An arginine stands at one edge of the binding site on the iron dependent repressor from Halobacteria, placing a positive charge beside a patch of phenylalanine, leucine and isoleucine side chains. Our binder is a 63-residue miniprotein that lays its second and third helices across this surface. Structures and binding changes alike are computed rather than measured, reflecting how a structure prediction model rates each variant's interface.

Target: MATEITSSATGPVGASVGRRTGQYLLAIDWLSEDADQVAPGEIAARLGVSGASVTEMGSKLEDAGLVTVKKYTGVKLTDKGREVARELAWRLCVVENFFEEELSADLNEDQSYGIGYTLPPEAIKRLRDLVDHPCIDRCPQTRQDYDGCRIA

Starting binder: SVRERAEALLARGGENNPRLRRLIEFILDIDDRFGDDDDDDEDREYLRILFEFLLRYAERLAR

In silico complex, binder last:
């Protein structure tokens, strides 16, 4: 269920979450190994935040139905949480590939995520349409039923 | 401003360069969607980064 609706920035349609919430979901998805749980310390290290911040966000994510929190083992994405994370990952991929291939620019991860989160979905699709490269093996959506499954 | 730069580039070379025209239209469409409402400062910062890179690319296309 969507717990937050973006106003004028029109955040990701499939995400329906705030920017910071999305950063956590993407980090958890990145750190996960096929539904394995992720230790809070790994999340903290990846995001450069305190353990207290991870604990607080973990509770919010669990209340929103996006993760399950296990006291001694860590955080696991729910199916809903994974769906949101994968949408954000797709946006990130399009932005990174566009900047790298068309603009010869390497964005850092924060910039790539931030731009992908901010743009509405149709803008992400238009960026994808401007990219002129095959990315069959590099598409983060190769494991999913995304139309075309390639940004080219 | 973003709009002024984009429109100047379109006037300079848009008629002979479909890729430039599509890029400028994209820039203007995004600028219009975010230019009238107060998103948080983070949204504006990321859009500023995007537009600066896109406008530099547009300048290369317009040469």
């Amino acid at each position: 269920m969507a717990t937050e609706i973006t106003s004028s920035a029109t955040g990701p349609v499939g995400a329906s979450v705030g920017r910071r919430t999305g950063q956590y979901l993407l980090a958890i998805d990145w750190l996960s190994e096929d539904a394995d749980q992720v230790a809070p310390g790994e999340i903290a290290a990846r995001l450069g935040v305190s353990g207290a911040s991870v604990t607080e966000m973990g509770s919010k994510l669990e209340d929103a139905g996006l993760v399950t929190v296990k006291k001694y083992t860590g955080v696991k994405l729910t199916d809903k949480g994974r769906e949101v994370a994968r949408e954000l990952a797709w946006r990130l991929c399009v932005v990174e590939n566009f900047f790298e291939e068309e603009l010869s620019a390497d964005l850092n991860e924060d910039q790539s995520y931030g731009i992908g989160y901010t743009l509405p979905p149709e803008a992400i699709k238009r960026l994808r349409d401007l990219v002129d490269h095959p990315c069959i093996d590099r598409c983060p959506q190769t494991r999913q039923d995304y139309d075309g499954c390639r940004i080219a | 401003s973003v709009r002024e730069r984009a429109e100047a580039l379109l006037a300079r070379g848009g008629e002979n360069n479909p890729r430039l025209r599509r890029l400028i239209e994209f820039i203007l469409d995004i600028d219009d969607r975010f230019g009238d409402d107060d998103d948080d400062d983070e949204d504006r910062e990321y859009l500023r980064i995007l537009f600066e890179f896109l406008l530099r690319y547009a300048e290369r296309l317009a040469r």

That arginine, target Arg19, forms salt bridges with Glu42 and Asp43 on binder helix 3, while Leu50, Phe53 and Leu54 of the same helix cover the hydrophobic patch. From helix 2, Phe26 lies against target Ala123, Arg126 and Leu127. Note that the binder has an Arg19 too. Every substitution is made in the binder, and each mutant is built on and compared with the current lead, initially the starting design.

We begin with Arg19Met/Asp43Tyr/Leu50Phe. Binder Arg19 pairs with target Glu102, Asp43 engages target Arg19 and Thr118, and Leu50 sits among target Phe99, Ile115 and Leu119. Predicted affinity decreases sharply. No reliable bound arrangement emerges. Removing salt bridges while enlarging a central side chain may be too much, but the effects cannot be separated.

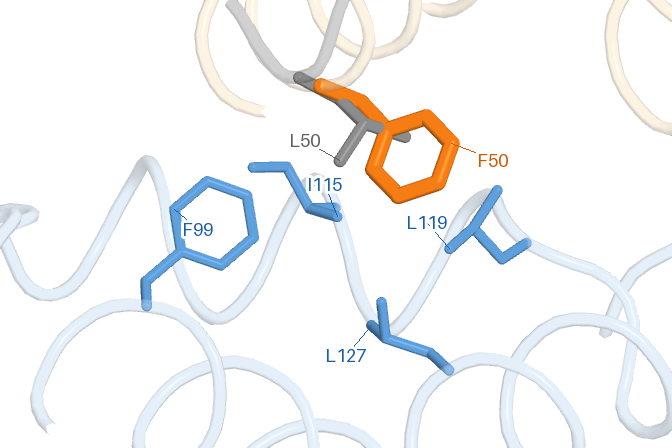
Leu50Phe, with the old side chain in gray, the new one in orange, and target Phe99, Ile115, Leu119 and Leu127 in blue. Each close-up shows one of several predicted models, with close polar atoms joined by dashes; some don't hold up in repeat predictions, and the text doesn't count them.

Phe53Ile replaces a helix 3 ring that touches target Phe99, Leu103 and Ala105. This mutant is a poorer predicted binder. Isoleucine keeps Phe99 and Leu103 but misses Ala105, and binder Tyr57 loses its hydrogen bond to target Glu102, though neither loss is clearly the cause.

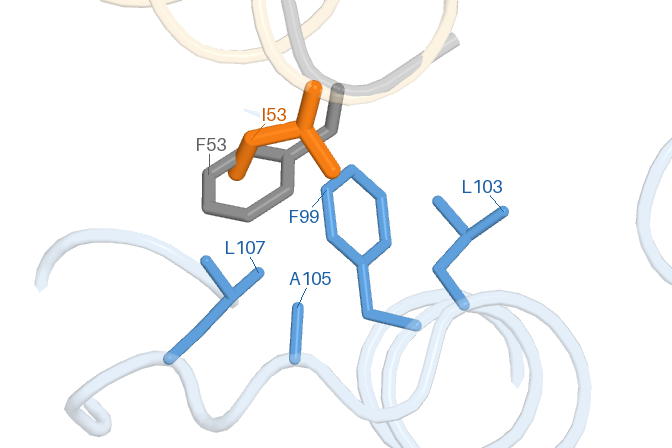
Phe53Ile beside target Phe99, Leu103, Ala105 and Leu107.

Next is Arg19Lys, on helix 2, where the arginine reaches both target Glu102 and the backbone of target Leu130. Predicted binding is essentially unchanged. Lysine retains the salt bridge alone, suggesting that the backbone hydrogen bond is dispensable. The current lead keeps arginine.

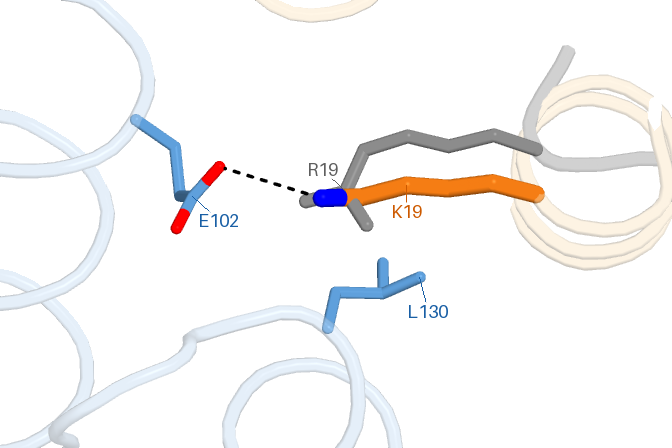
Binder Arg19Lys with target Glu102 and Leu130.

Leu50Ile exchanges the leucine facing target Phe99, Ile115 and Leu119 for its isomer. The substitution is predicted to weaken binding greatly, and the binder can no longer be placed with confidence. Isoleucine branches closer to the backbone, so shape probably matters here as well as hydrophobicity.

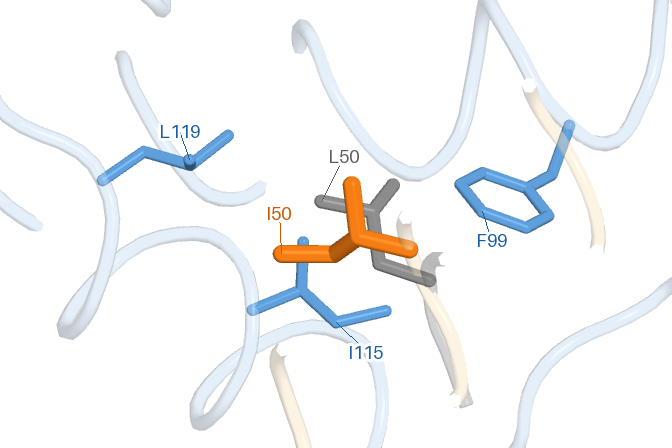
Leu50Ile among target Phe99, Ile115 and Leu119.

Ile30Val/Leu50Phe alters residues on helices 2 and 3 that both touch target Leu119. Predicted binding is reduced. Val30 only grazes target Leu119 and Ala123, while Phe50 keeps the leucine's partners and adds target Leu127. The ring may fit less comfortably despite its reach, although neither substitution is tested alone.

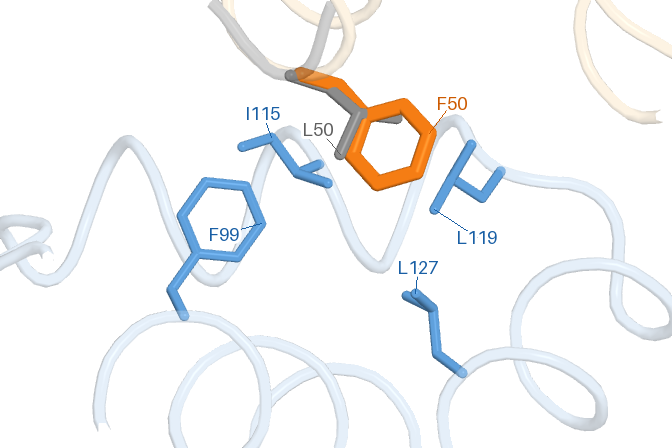
Leu50Phe with target Phe99, Ile115, Leu119 and Leu127.

Asp37Glu lengthens a loop residue that has no lasting contact with the target. Predicted affinity stays about level, and the substitution is not kept. Glutamate also finds no partner, which likely explains the indifference.

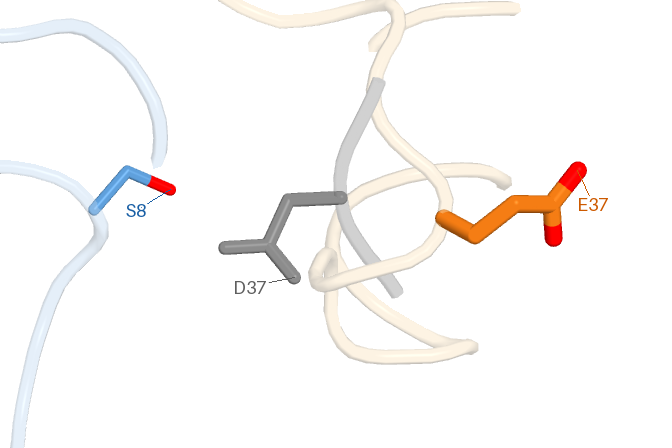
Asp37Glu, shown with target Ser8.

Now take Phe34Arg/Asp37Thr/Phe53Asp. Phe34, on helix 2, rests on target Thr118 and Pro120, Asp37 is free, and Phe53 covers target Phe99, Leu103 and Ala105. The combination is predicted to impair binding. The binder shifts, Arg34 and Thr37 hold no stable contact, and Asp53 touches only Phe99. Trading interface rings for charges plausibly sacrifices hydrophobic burial.

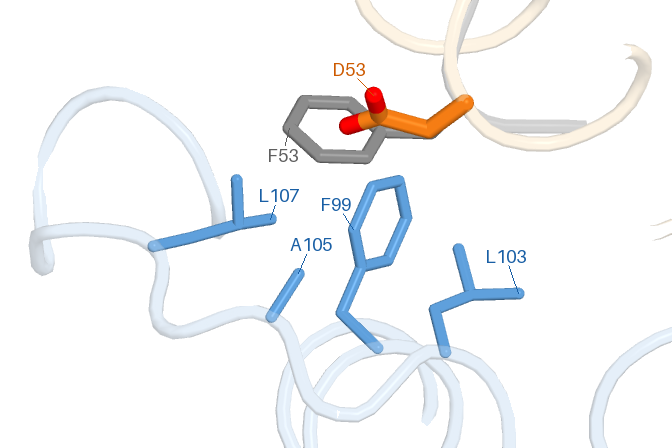
Phe53Asp beside target Phe99, Leu103, Ala105 and Leu107.

Tyr46Asp removes a helix 3 tyrosine that spans target Arg19, Gln111, Gly114 and Ile115 and hydrogen-bonds to target Asp110. Predicted affinity decreases. Aspartate gains a salt bridge to target Arg19 and a hydrogen bond to target Thr118, but gives up Asp110 and Gln111, and binder Arg33 leaves target Pro120. The new polar contacts apparently do not repay these losses.

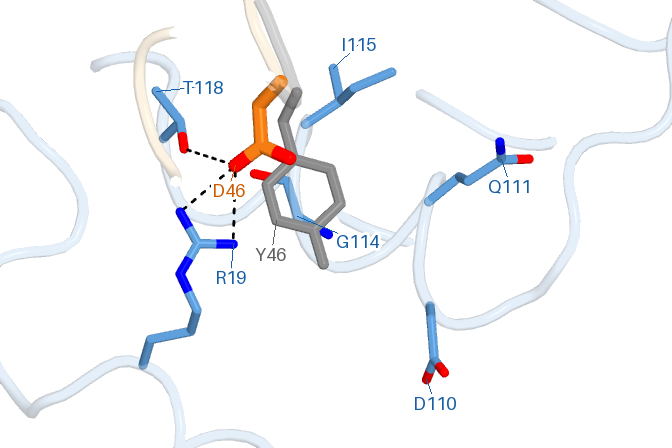
Tyr46Asp with target Arg19, Asp110, Gln111, Gly114, Ile115 and Thr118.

Tyr46Trp offers the same surface a larger ring. The result is a poorer predicted binder. Tryptophan covers target Gln111, Gly114 and Ile115 but not Arg19 or Asp110. Binder Asp43 also loses its hydrogen bond to target Thr118, so the bulk may disturb its neighbours.

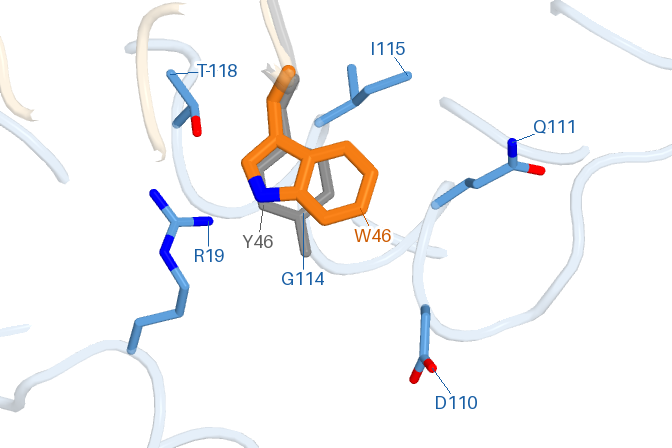
Tyr46Trp with target Arg19, Asp110, Gln111, Gly114, Ile115 and Thr118.

Phe26Tyr/Tyr46Asp repeats the aspartate and adds a hydroxyl to the ring lying on target Ala123, Arg126 and Leu127. Predicted binding is about the same as for the current lead, which stays. Tyr26 keeps that packing and hydrogen-bonds to the Ala123 backbone, while Asp46 again pairs with target Arg19. Since Tyr46Asp alone is unfavorable, Tyr26 seems to compensate, perhaps through its new bond.

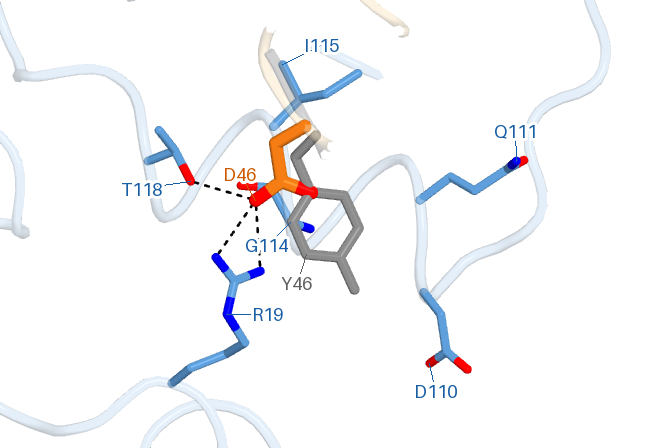
Tyr46Asp in the double mutant, with target Arg19, Asp110, Gln111, Gly114, Ile115 and Thr118.

Phe53His puts a smaller, more polar ring where phenylalanine meets target Phe99, Leu103 and Ala105. Predicted affinity increases, and this mutant becomes the current lead. Histidine touches only Phe99, so the contacts do not explain the gain.

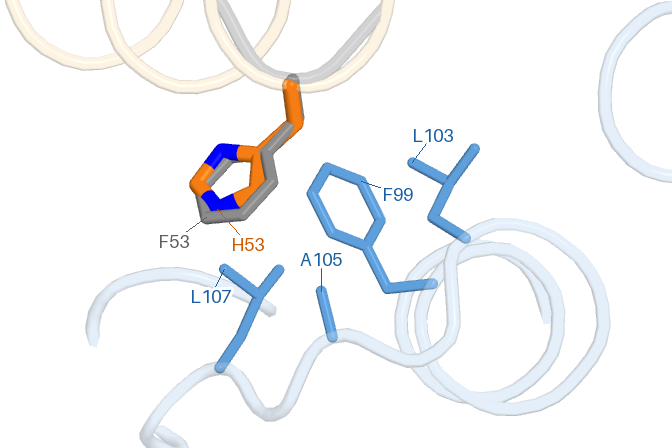
Phe53His beside target Phe99, Leu103, Ala105 and Leu107.

Arg33Lys shortens a helix 2 residue that forms a salt bridge with target Glu122. Predicted affinity hardly moves, and arginine remains. Lysine has no persistent target contact, which suggests that this salt bridge contributes little.

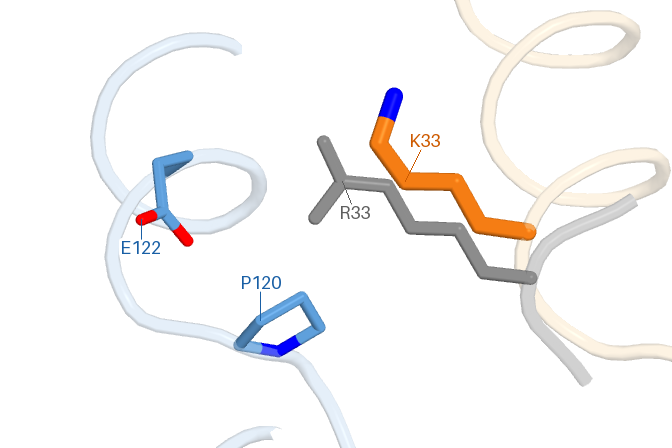
Arg33Lys with target Pro120 and Glu122.

Consider Asp29Gly/Ile49Phe/Leu50Phe. Asp29, on helix 2, pairs with target Arg126; on helix 3, Ile49 touches target Gln111 and Leu50 occupies the hydrophobic patch. Together the substitutions are predicted to weaken binding. Phe49 adds target Leu107 and Ile115, and Phe50 adds target Leu127, but the salt bridge disappears and binder Ile30 parts from target Leu119. Crowding by the rings or glycine's low helix propensity could be responsible.

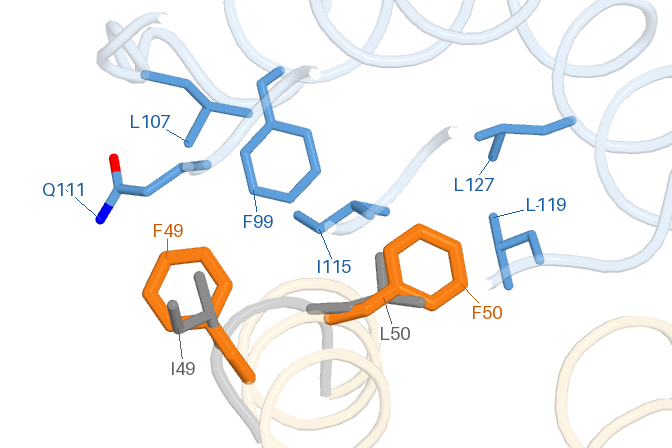
Ile49Phe and Leu50Phe with target Phe99, Leu107, Gln111, Ile115, Leu119 and Leu127.

Asp43Met/Tyr46His/Tyr57Ile runs along helix 3. Asp43 holds target Arg19 and Thr118, Tyr46 covers the area around target Gly114, and Tyr57 leans on target Glu102 and Leu103. Predicted binding is severely reduced, leaving no trustworthy complex to inspect. As in the first mutant, losing Asp43 is a possible but unproven cause.

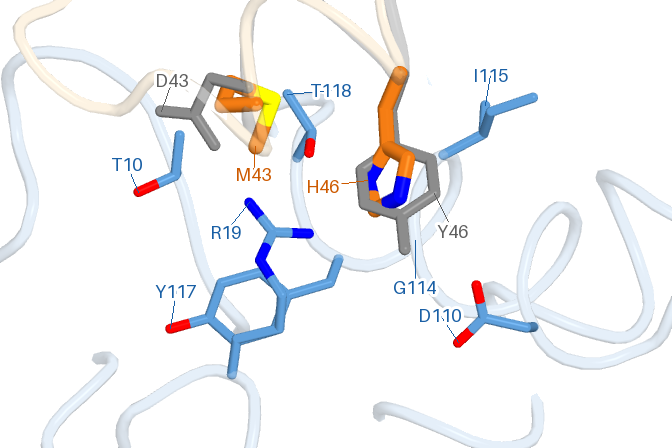
Asp43Met and Tyr46His, laid onto the earlier design's pose, with target Thr10, Arg19, Asp110, Gly114, Ile115, Tyr117 and Thr118.

Ile30Val/Arg33Tyr changes the helix 2 residues that contact target Leu119 and Glu122, respectively. This mutant is a better predicted binder and takes over as the current lead. Val30 still meets Leu119, and Tyr33 lies against target Ile5 and Pro120. Aromatic rings pack well on proline, a plausible source of the gain, although valine may share the credit.

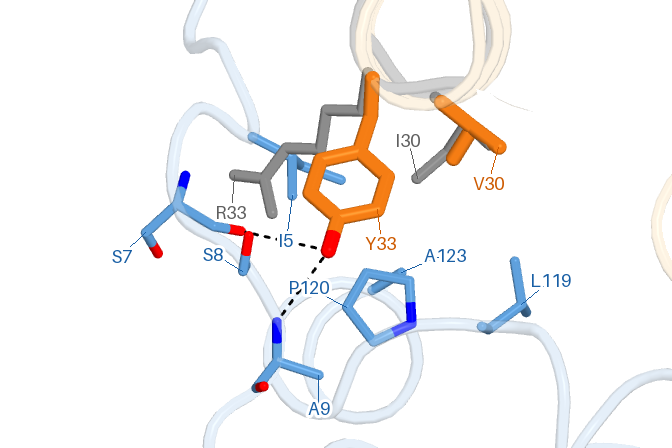
Ile30Val and Arg33Tyr with target Ile5, Ser7, Ser8, Ala9, Leu119, Pro120 and Ala123.

Val30Ile/Tyr33Asn/His53Phe replaces the valine on target Leu119, the tyrosine on target Ile5 and Pro120, and the histidine on target Phe99. Predicted affinity decreases steeply. Ile30 and Phe53 make their original contacts, while Asn33 finds no steady partner. The loss probably reflects undoing both earlier gains and leaving position 33 disengaged.

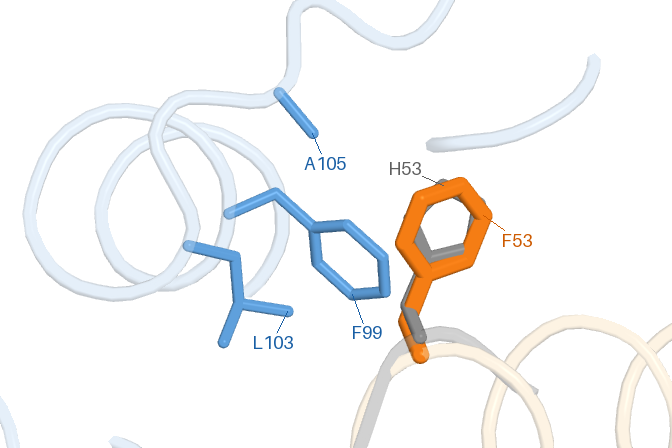
His53Phe beside target Phe99, Leu103 and Ala105.

In Arg22Tyr/Tyr46Ser/Tyr57Glu, the outgoing Arg22 on helix 2 touches target Leu130, Tyr46 covers the area around target Gly114, and Tyr57 touches target Leu103. The set is predicted to strengthen binding and is carried into the current lead. Tyr22 keeps Leu130 and hydrogen-bonds to the backbone of target Arg126. Ser46 hydrogen-bonds to target Arg19 while staying against Gly114 and Ile115, and Glu57 retains Leu103. Binder Arg19 moves its hydrogen bond from the backbone of target Leu130 to that of Glu102. The new bonds may outweigh the lost ring contacts, but no single substitution can be credited.

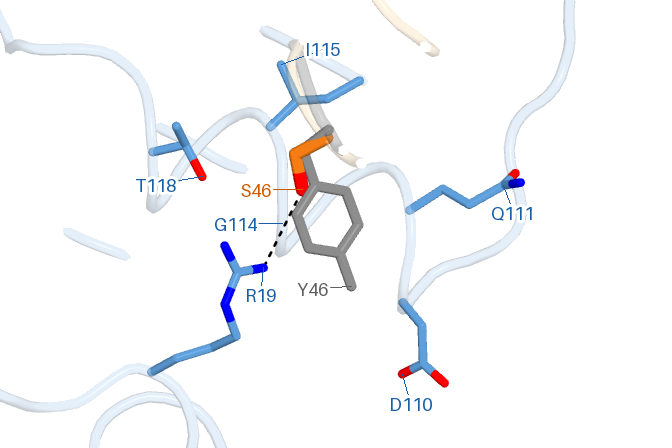
Tyr46Ser with target Arg19, Asp110, Gln111, Gly114, Ile115 and Thr118.

Tyr33Arg/Glu42Ser exchanges the ring on target Pro120 and a glutamate paired with target Arg19. Predicted binding is practically unchanged, so neither is adopted. Arg33 still touches Pro120, and Ser42 hydrogen-bonds through its backbone to target Arg19, which may make up for the missing salt bridge.

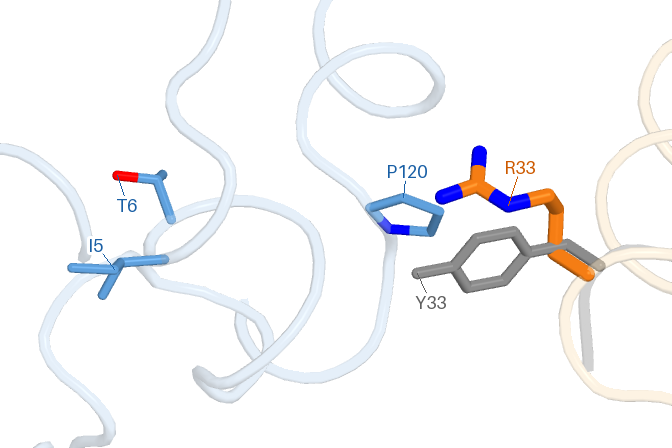
Tyr33Arg with target Ile5, Thr6 and Pro120.

The best design overall carries Arg22Tyr/Ile30Val/Arg33Tyr/Tyr46Ser/Phe53His/Tyr57Glu. It is a far better predicted binder than the starting design, with a confidently modelled interface.

Final binder: SVRERAEALLARGGENNPRLRYLIEFILDVDDYFGDDDDDDEDRESLRILFEHLLREAERLAR

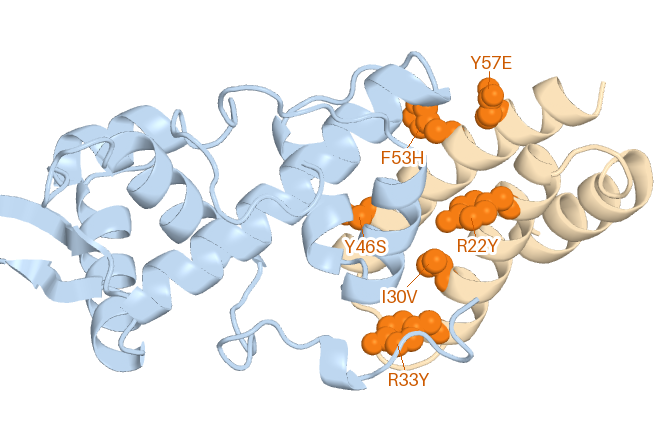
The whole final complex, with the target in pale blue, the binder in pale orange, and side chains that differ from the start as orange spheres.

What does this target want from a binder? At the centre, the predictions favor leucine at binder position 50, against target Phe99, Ile115 and Leu119. Around it lie binder Val30, Leu47 and Leu54, with aromatic rings at 26 and 34, though several of these are never varied alone or at all. At 53, histidine is preferred to phenylalanine or isoleucine.

At the edges, the favored designs keep binder Asp43 facing target Arg19 and Thr118, and a positive side chain at binder position 19 facing target Glu102. Tyr33 with Val30, and Tyr22 with Ser46 and Glu57, improve predicted binding as groups, while the salt bridges from binder positions 33 and 42 appear replaceable. The predictions argue against isoleucine at 50 and against aspartate or tryptophan alone at 46. Less directly, from combined substitutions, they discourage phenylalanine at 50, losing Asp43, and replacing the rings at 34 and 53 with charged side chains.